The starting design is a 126-residue nanobody set against a bacterial molybdenum hydroxylase, or possibly one domain of it.

Target sequence: MEAVRVSTPEEALAIWKEGGIALFVDPEARVREAIRPEVIVDAIMAKRNTGTDRSQAGLVVGVGPGFRAGANVHAVVESNRGHNLGRVLWEGEAEQDTGIPAPVGGYSEERVLRVPKEGLFKALREIGDMVSVGEAVAQVNGVPLQARIRGVLRGLLKDGIKVEEGMKAGDIDPRGERGYCYMISDKARAIAGGVLEAILHSLKDPRFRSA

Starting nanobody: EVQLVESGGGVVQPGGSLRLSCAASGFAFSEYAMYWYRQAAGIERELIASISEEGSTSYVKSVKGRFTISRDNSENTMYLQMNSLRAEDTGLYYCAKLKGKGDYFTSSDIDDILYWGQGTLVTVSS

Backbone model:
């Protein structure tokens, strides 16, 4: 899956005609005023609403906690792992987040890489690499960022960006499957299924037909 | 007392090779990751290569494919084989080890985290 960075709505239109994904650098999502989408999905997962409202599109879907379906958004998709993952709520809120990373291969906090010092991030390894305990996978101003467990480097910040101490820098997948780095996760697929369900539901419901 | 002594620096032409050594004492060498740092004039020290306890290696992009870090646990020595040297490789090369194990979030100050050697000078010039 690939996205193409664009600067204008016209460039985005060209990408969409080819069935691609257009990506803007747009922290406030202001492009929505020019594009005027039929559906907005807020998947920032900030655990709080950062400016999304049901008036912004015919269907507005919030992912995870921080939204109230039937109030500030039309629908909410559950993001917490378990039997309810991907469930669409038309009233109420998603389950609260514990702040603890879900275990993967028997590890939770140990698999998360965090920036040790503010500064310029310099990667030493790449996504997809197998890393060992104690291996430096990056550095910030000379301070090494070590792998705490063995596994595949599934996530890593881009080389050369400015970072702050404590910021999540990446993670390690102890299952060791390099291919998972380039595939949509089971959690992400379940959430996407919920979003699709909400969209399909809105197509048949007169309440969501704007014009 | 932890001691790290670098050697093998010198003057070399572009395209040439050098092998640096780091003799370590005062700790259980085989139980620690080891690092090579480089300091060019007017620049902060930069981690350029690392080798874990089990021998896994990592490198910055600028030296990957040209430099090889290795270790000999029976002689308590780490090496840096530097091939295809360039003018920008000129600098003071330091051997380093972490002061502790497994807790890399206790400080962000490099001098609080690492023991250093005195360095060995590498000059690449025509």
């Amino acid at each position: 899956m690939e996205a193409v960075r664009v600067s204008t709505p016209e460039e985005a239109l060209a990408i969409w005609k080819e069935g691609g994904i257009a990506l803007f650098v747009d922290p406030e999502a202001r492009v929505r005023e020019a594009i005027r989408p039929e559906v907005i999905v807020d998947a920032i997962m900030a655990k709080r609403n950062t400016g999304t409202d049901r008036s912004q599109a015919g269907l507005v879907v919030g992912v995870g906690p921080g939204f109230r379906a039937g109030a500030n958004v039309h629908a909410v998709v559950e993001s917490n792992r378990g039997h309810n993952l991907g469930r669409v709520l038309w009233e109420g809120e998603a389950e609260q987040d514990t702040g603890i990373p879900a275990p993967v291969g028997g590890y939770s906090e140990e698999r998360v890489l965090r920036v040790p010092k503010e500064g310029l991030f310099k990667a030493l390894r790449e996504i997809g690499d197998m890393v060992s305990v104690g291996e430096a996978v990056a550095q910030v101003n000379g301070v090494p960022l070590q792998a705490r467990i063995r596994g595949v480097l599934r996530g890593l910040l881009k080389d050369g960006i400015k970072v702050e101490e404590g910021m999540k820098a990446g993670d390690i997948d102890p299952r060791g499957e390099r291919g998972y780095c380039y595939m949509i996760s089971d959690k992400a697929r379940a959430i996407a299924g919920g979003v699709l369900e909400a969209i399909l539901h809105s197509l048949k419901d007169p309440r969501f037909r704007s014009a | 007392e932890v001691q790290l002594v670098e050697s093998g620096g010198g003057v070399v032409q572009p395209g040439g090779s050098l092998r640096l050594s780091c003799a370590a004492s005062g700790f259980a060498f085989s139980e620690y990751a080891m690092y090579w740092y480089r300091q060019a004039a007017g620049i902060e020290r930069e981690l350029i290569a690392s080798i874990s306890e089990e021998g896994s290696t990592s490198y910055v992009k600028s030296v990957k494919g040209r430099f090889t870090i290795s270790r000999d646990n029976s002689e308590n020595t780490m090496y840096l084989q530097m091939n295809s040297l360039r003018a920008e490789d000129t600098g003071l090369y330091y051997c380093a080890k972490l002061k502790g194990k497994g807790d890399y979030f206790t400080s962000s100050d490099i001098d609080d985290i690492l023991y250093w050697g005195q360095g060995t000078l590498v000059t690449v010039s025509s």

All three CDR loops meet the target. Tyr35 in CDR1 reaches the target's Pro144 and Gln146, CDR2 lies along its Ser132 to Ala136 stretch, and CDR3 rests near its Pro116 and Val143. The framework helps too, with Glu46 forming a salt bridge to target Lys122. Every structure and change in binding here comes from a computer model, and none has been measured.

## Tyr35Arg/Ser108Thr

What does Tyr35Arg/Ser108Thr do, given that Tyr35 touches the target's Pro144 and Gln146, and Ser108 its Lys117? The mutant is predicted to bind far more weakly. The model cannot place it reliably, so blaming the lost ring is only a guess.

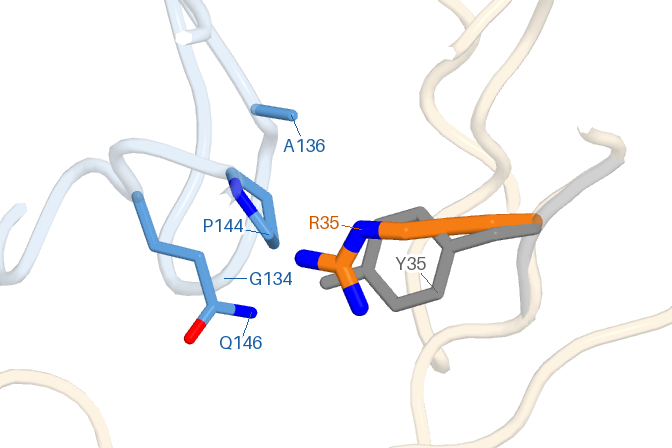
Tyr35Arg overlaid on the earlier pose, with the old side chain gray, the new one orange, and target residues including Pro144 and Gln146 blue. Dashes in these pictures mark polar contacts in a single prediction; a bond that most other predictions lack is treated as absent in the text.

## Tyr35Ser/Glu54His

Can Tyr35Ser/Glu54His replace side chains that hydrogen-bond to the target's Gln146 and Ser132, respectively? A much weaker binder is expected. No trustworthy pose emerges, and either the smaller residue at 35 or the lost acid could be responsible.

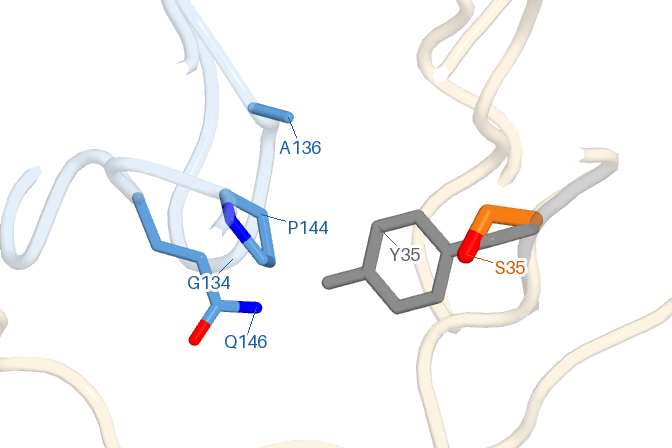
Tyr35Ser overlaid on the earlier pose, near target Pro144 and Gln146.

## Tyr35Phe/Tyr104Leu

What about Tyr35Phe/Tyr104Leu, which removes the hydroxyl bonded to target Gln146 and a ring grazing target Pro116, Gln146 and Arg148? Predicted binding is about the same, and the start stays. Phe35 still meets the target's Pro144, and Leu104 its Arg148, suggesting that the ring at 35 matters more than the hydroxyl.

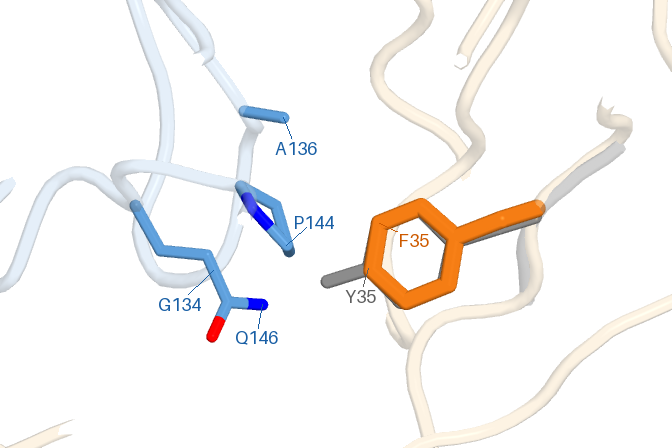
Tyr35Phe beside target Pro144 and Gln146.

## Ser50Gly/Ser52Phe

Ser50 brushes the target's Ala136, and Ser52 its Val133 to Glu135. How does Ser50Gly/Ser52Phe fare? By the model, it is far less likely to bind. Its placement is uncertain, but phenylalanine may be too bulky so close to the target loop.

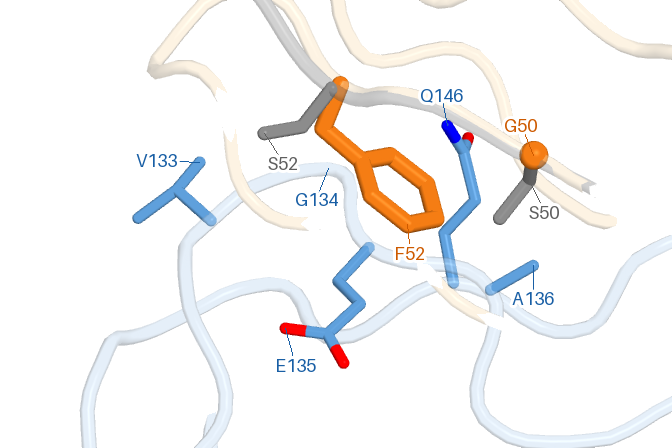
Ser50Gly/Ser52Phe overlaid on the earlier pose, along target Val133 to Ala136.

## Thr57Ile/Phe105Gly

Thr57 skims the target's Arg125 and Glu135, while Phe105 leans on its Arg114 and Pro116. What follows from Thr57Ile/Phe105Gly? Expected binding hardly moves, and neither edit is kept. Gly105 loses touch, but other contacts may compensate: Glu54 forms a salt bridge with target Arg150, and Tyr104 engages target Pro116 and the Gln146 backbone.

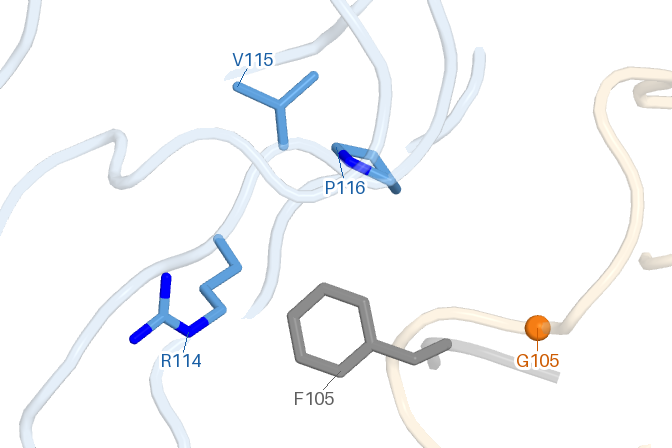
Phe105Gly near target Arg114 and Pro116.

## Leu114Phe

Does Leu114Phe matter, when the binder's Leu114 has no lasting contact? The mutant is predicted to bind about as tightly as the start and is set aside. The new ring reaches target Pro144, apparently adding little here.

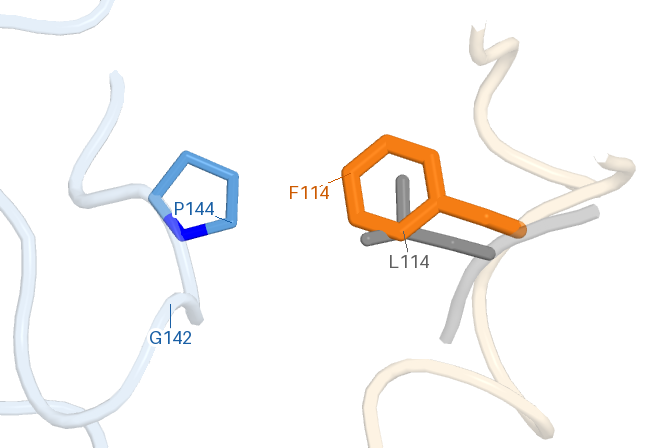
Leu114Phe near target Gly142 and Pro144.

## Glu53Leu

Glu53 in CDR2 only grazes the target's Val133 and Gly134. What does Glu53Leu bring? It is predicted to bind more tightly and becomes the best design so far. Leucine itself makes little contact, but Ala33 now meets target Gly134 and Ser50 bonds to the target's Ala136 backbone, though Ser56 loses its bond to target Ser132. Removing the charge may let the loop settle closer.

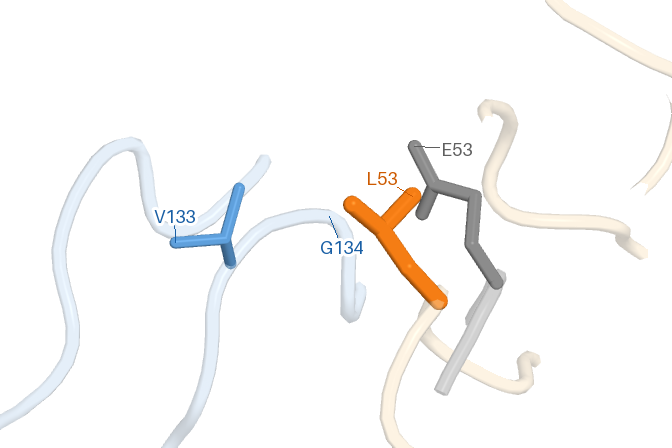
Glu53Leu beside target Val133 and Gly134.

## Ala28Thr/Ile113Arg

Ala28 has no steady partner, and Ile113 now just skims the target's Val143 and Pro144. What happens with Ala28Thr/Ile113Arg? This is expected to be a stronger binder, and both edits carry forward. Arg113 rests against target Val143, Thr28 stays unengaged, and Ser52 leaves target Glu135. These contacts do not clearly explain the gain or assign it to either edit.

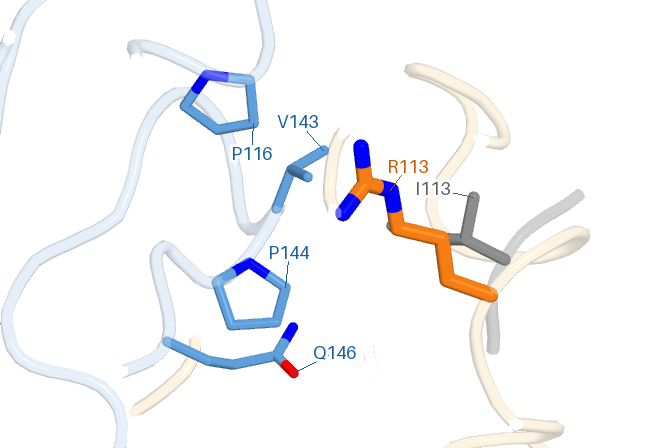
Ile113Arg near target Val143, Pro144 and Gln146.

## Ser56Arg

Ser56 now hydrogen-bonds to the target's Glu135. Would Ser56Arg suit that acidic neighbor? The model makes this mutant far less likely to bind. Arg56 lies against target Met130 and close to target Arg150, while Ser50 loses target Ala136. Repulsion between the arginines probably unsettles CDR2.

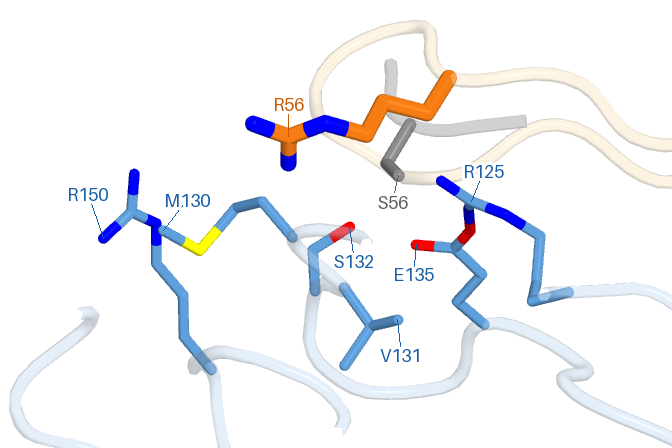
Ser56Arg among target Met130, Glu135 and Arg150.

## Ser52Thr

Ser52 nestles against the target's Ser132 and hydrogen-bonds to it. What does the extra methyl of Ser52Thr do? It gives a much poorer predicted binder. Thr52 contacts target Glu135 instead, and Ala33 and Ser50 lose their hold on the target. Together with the phenylalanine mutant, this suggests there is little room beyond serine.

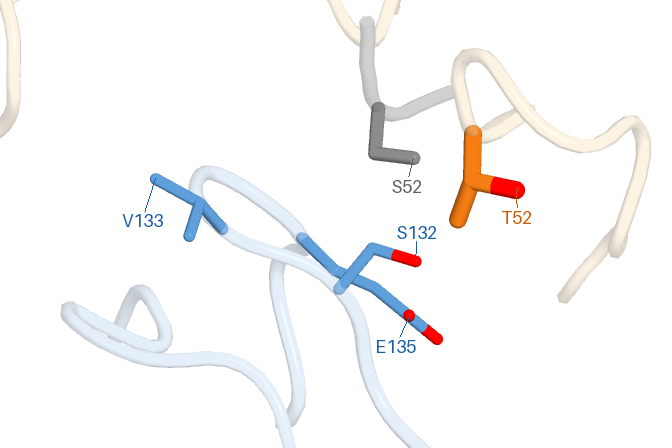
Ser52Thr near target Ser132 and Glu135.

## Tyr35Arg/Tyr59Ile

In the best design so far, Tyr35 bonds to the target's Gly134 backbone and Tyr59 brushes its Leu124. How does Tyr35Arg/Tyr59Ile compare? It is predicted to bind far more weakly, with no dependable pose. Losing the ring at 35 is again the suspect, though that edit is not isolated.

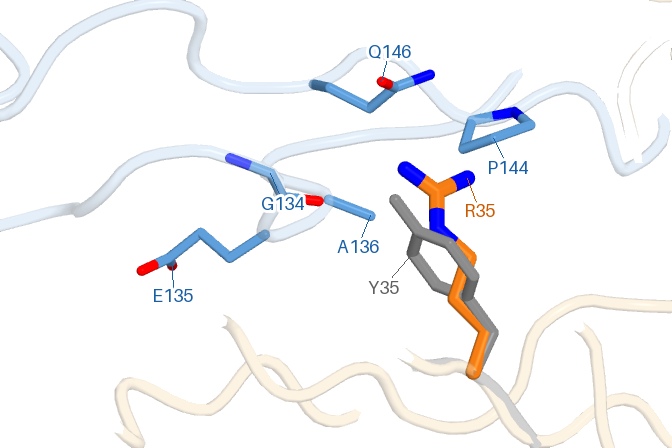
Tyr35Arg overlaid on the earlier pose, near target Gly134 and Gln146.

## Phe105Gly/Leu114Phe

Neither Phe105 nor Leu114 now holds the target steadily. What comes of Phe105Gly/Leu114Phe? The pair is more likely to bind, by the model, and becomes the best design so far. The Gly105 backbone and Tyr35 bond to target Gln146, and Phe114 sits on target Pro144, although a few contacts elsewhere fade. Flexible glycine may let CDR3 reseat. Both edits appear in earlier neutral mutants, so the gain may need their pairing or the intervening changes.

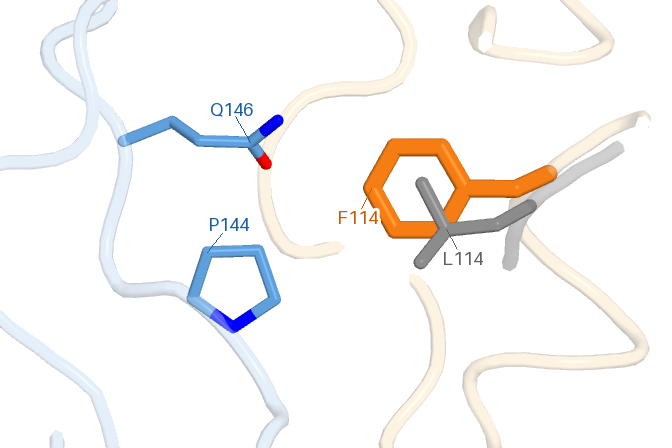
Leu114Phe beside target Pro144 and Gln146.

## Arg113Leu

Arg113 now lies on the target's Pro144, hydrogen-bonding to that residue's backbone and to target Gln146. How is Arg113Leu received? The mutant is expected to be a far weaker binder. Leu113 touches target Val143, and its side chain cannot make either bond. Some framework and CDR2 contacts also slip, so the cost may reflect a wider shift in fit.

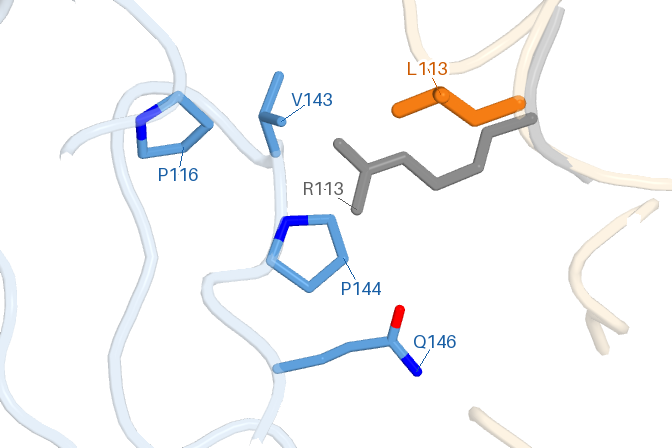
Arg113Leu near target Val143, Pro144 and Gln146.

## Tyr104Gln

Tyr104 now spreads across the target's Val133, Gly134, Gln146 and Arg148. Can Tyr104Gln fill that role? Far weaker binding is predicted. Of those partners, glutamine keeps only Arg148, probably because a slim polar chain cannot cover the patch as a broad ring does.

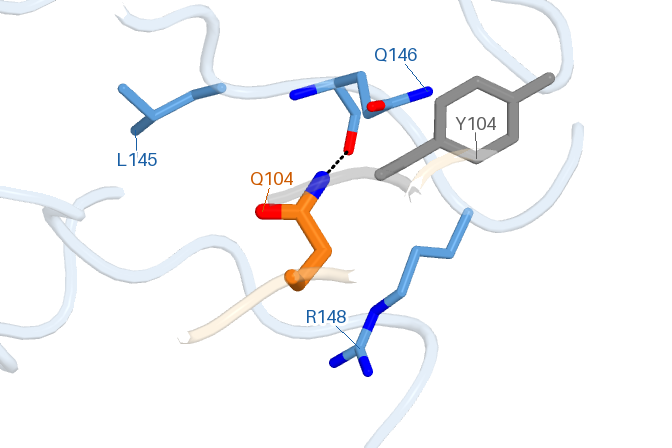
Tyr104Gln near target Gln146 and Arg148, with the old binder overlaid on the new pose.

## Ala33Phe/Ser58Ala

Ala33 touches target Gly134, while Ser58 lies against the target's Leu124, Arg125 and Glu135 and bonds to its Ala136 backbone. Where does Ala33Phe/Ser58Ala lead? The result is a poorer predicted binder. Phe33 adds contact with target Glu135, but positions 50 and 58 both lose their bonds to target Ala136. Added bulk or the missing hydroxyl could be the cause.

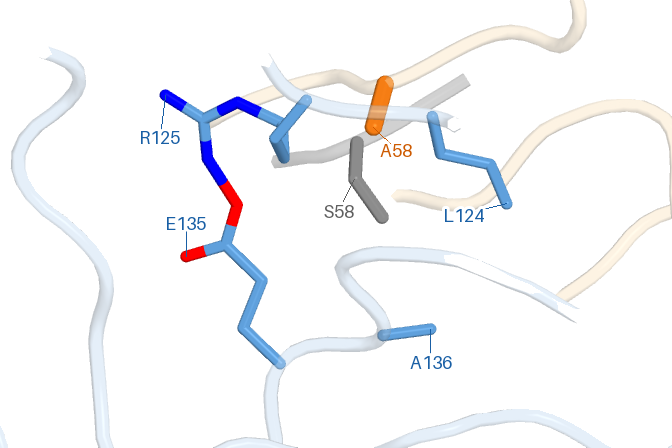
Ser58Ala among target Leu124, Arg125, Glu135 and Ala136.

## Tyr104Phe/Arg113Ile

What if Tyr104Phe/Arg113Ile alters both the ring spanning target Val133, Gly134, Gln146 and Arg148 and the arginine bonded to target Pro144 and Gln146? Predicted binding is essentially unchanged, and the edits are not kept. Phe104 preserves the ring's contacts, so the hydroxyl looks dispensable. Ile113 merely grazes target Val143, so lost arginine bonds alone seem unable to explain leucine's large penalty. The contacts leave that difference unresolved.

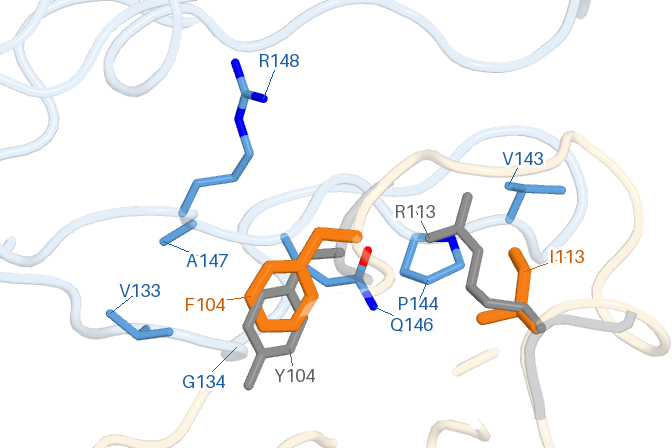
Tyr104Phe/Arg113Ile near target Val133, Val143, Gln146 and Arg148.

## What this target wants

The best design overall carries Ala28Thr/Glu53Leu/Phe105Gly/Ile113Arg/Leu114Phe. It is predicted to bind far more tightly than the start, with moderate confidence in the modelled interface.

Final nanobody: EVQLVESGGGVVQPGGSLRLSCAASGFTFSEYAMYWYRQAAGIERELIASISLEGSTSYVKSVKGRFTISRDNSENTMYLQMNSLRAEDTGLYYCAKLKGKGDYGTSSDIDDRFYWGQGTLVTVSS

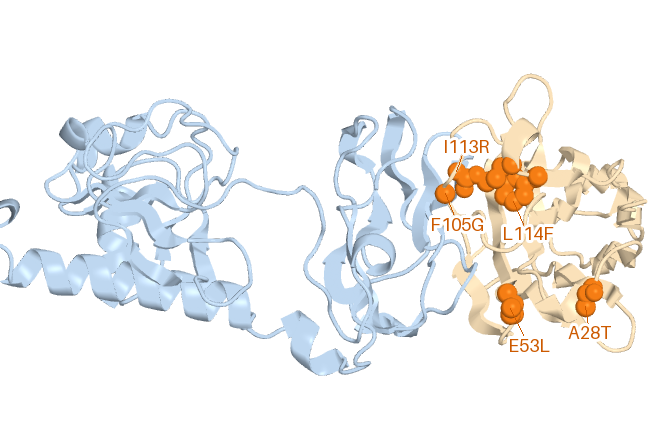
The final complex, with the target pale blue, the binder pale orange, and side chains that differ from the start as orange spheres.

The predictions favor aromatic rings at binder positions 35 and 104, around the target's Gly134 and Gln146, with the hydroxyls apparently optional. Along the target's Ser132 to Ala136 loop, they favor small hydrogen-bonding serines at binder positions 50, 52, 56 and 58, and leucine over glutamate at 53. The binder's Glu46 and Glu54 supply salt bridges to target Lys122 and Arg150, while its Tyr37 and Leu47, never edited, add framework contacts.

In CDR3, the model prefers Gly105 and Phe114 together, beside target Gln146 and Pro144. Arginine suits binder position 113, though isoleucine is tolerated alongside Phe104. The predictions argue against extra bulk at binder position 52, a positive charge at 56, glutamine at 104, leucine at 113 and, less certainly, giving up the ring at 35.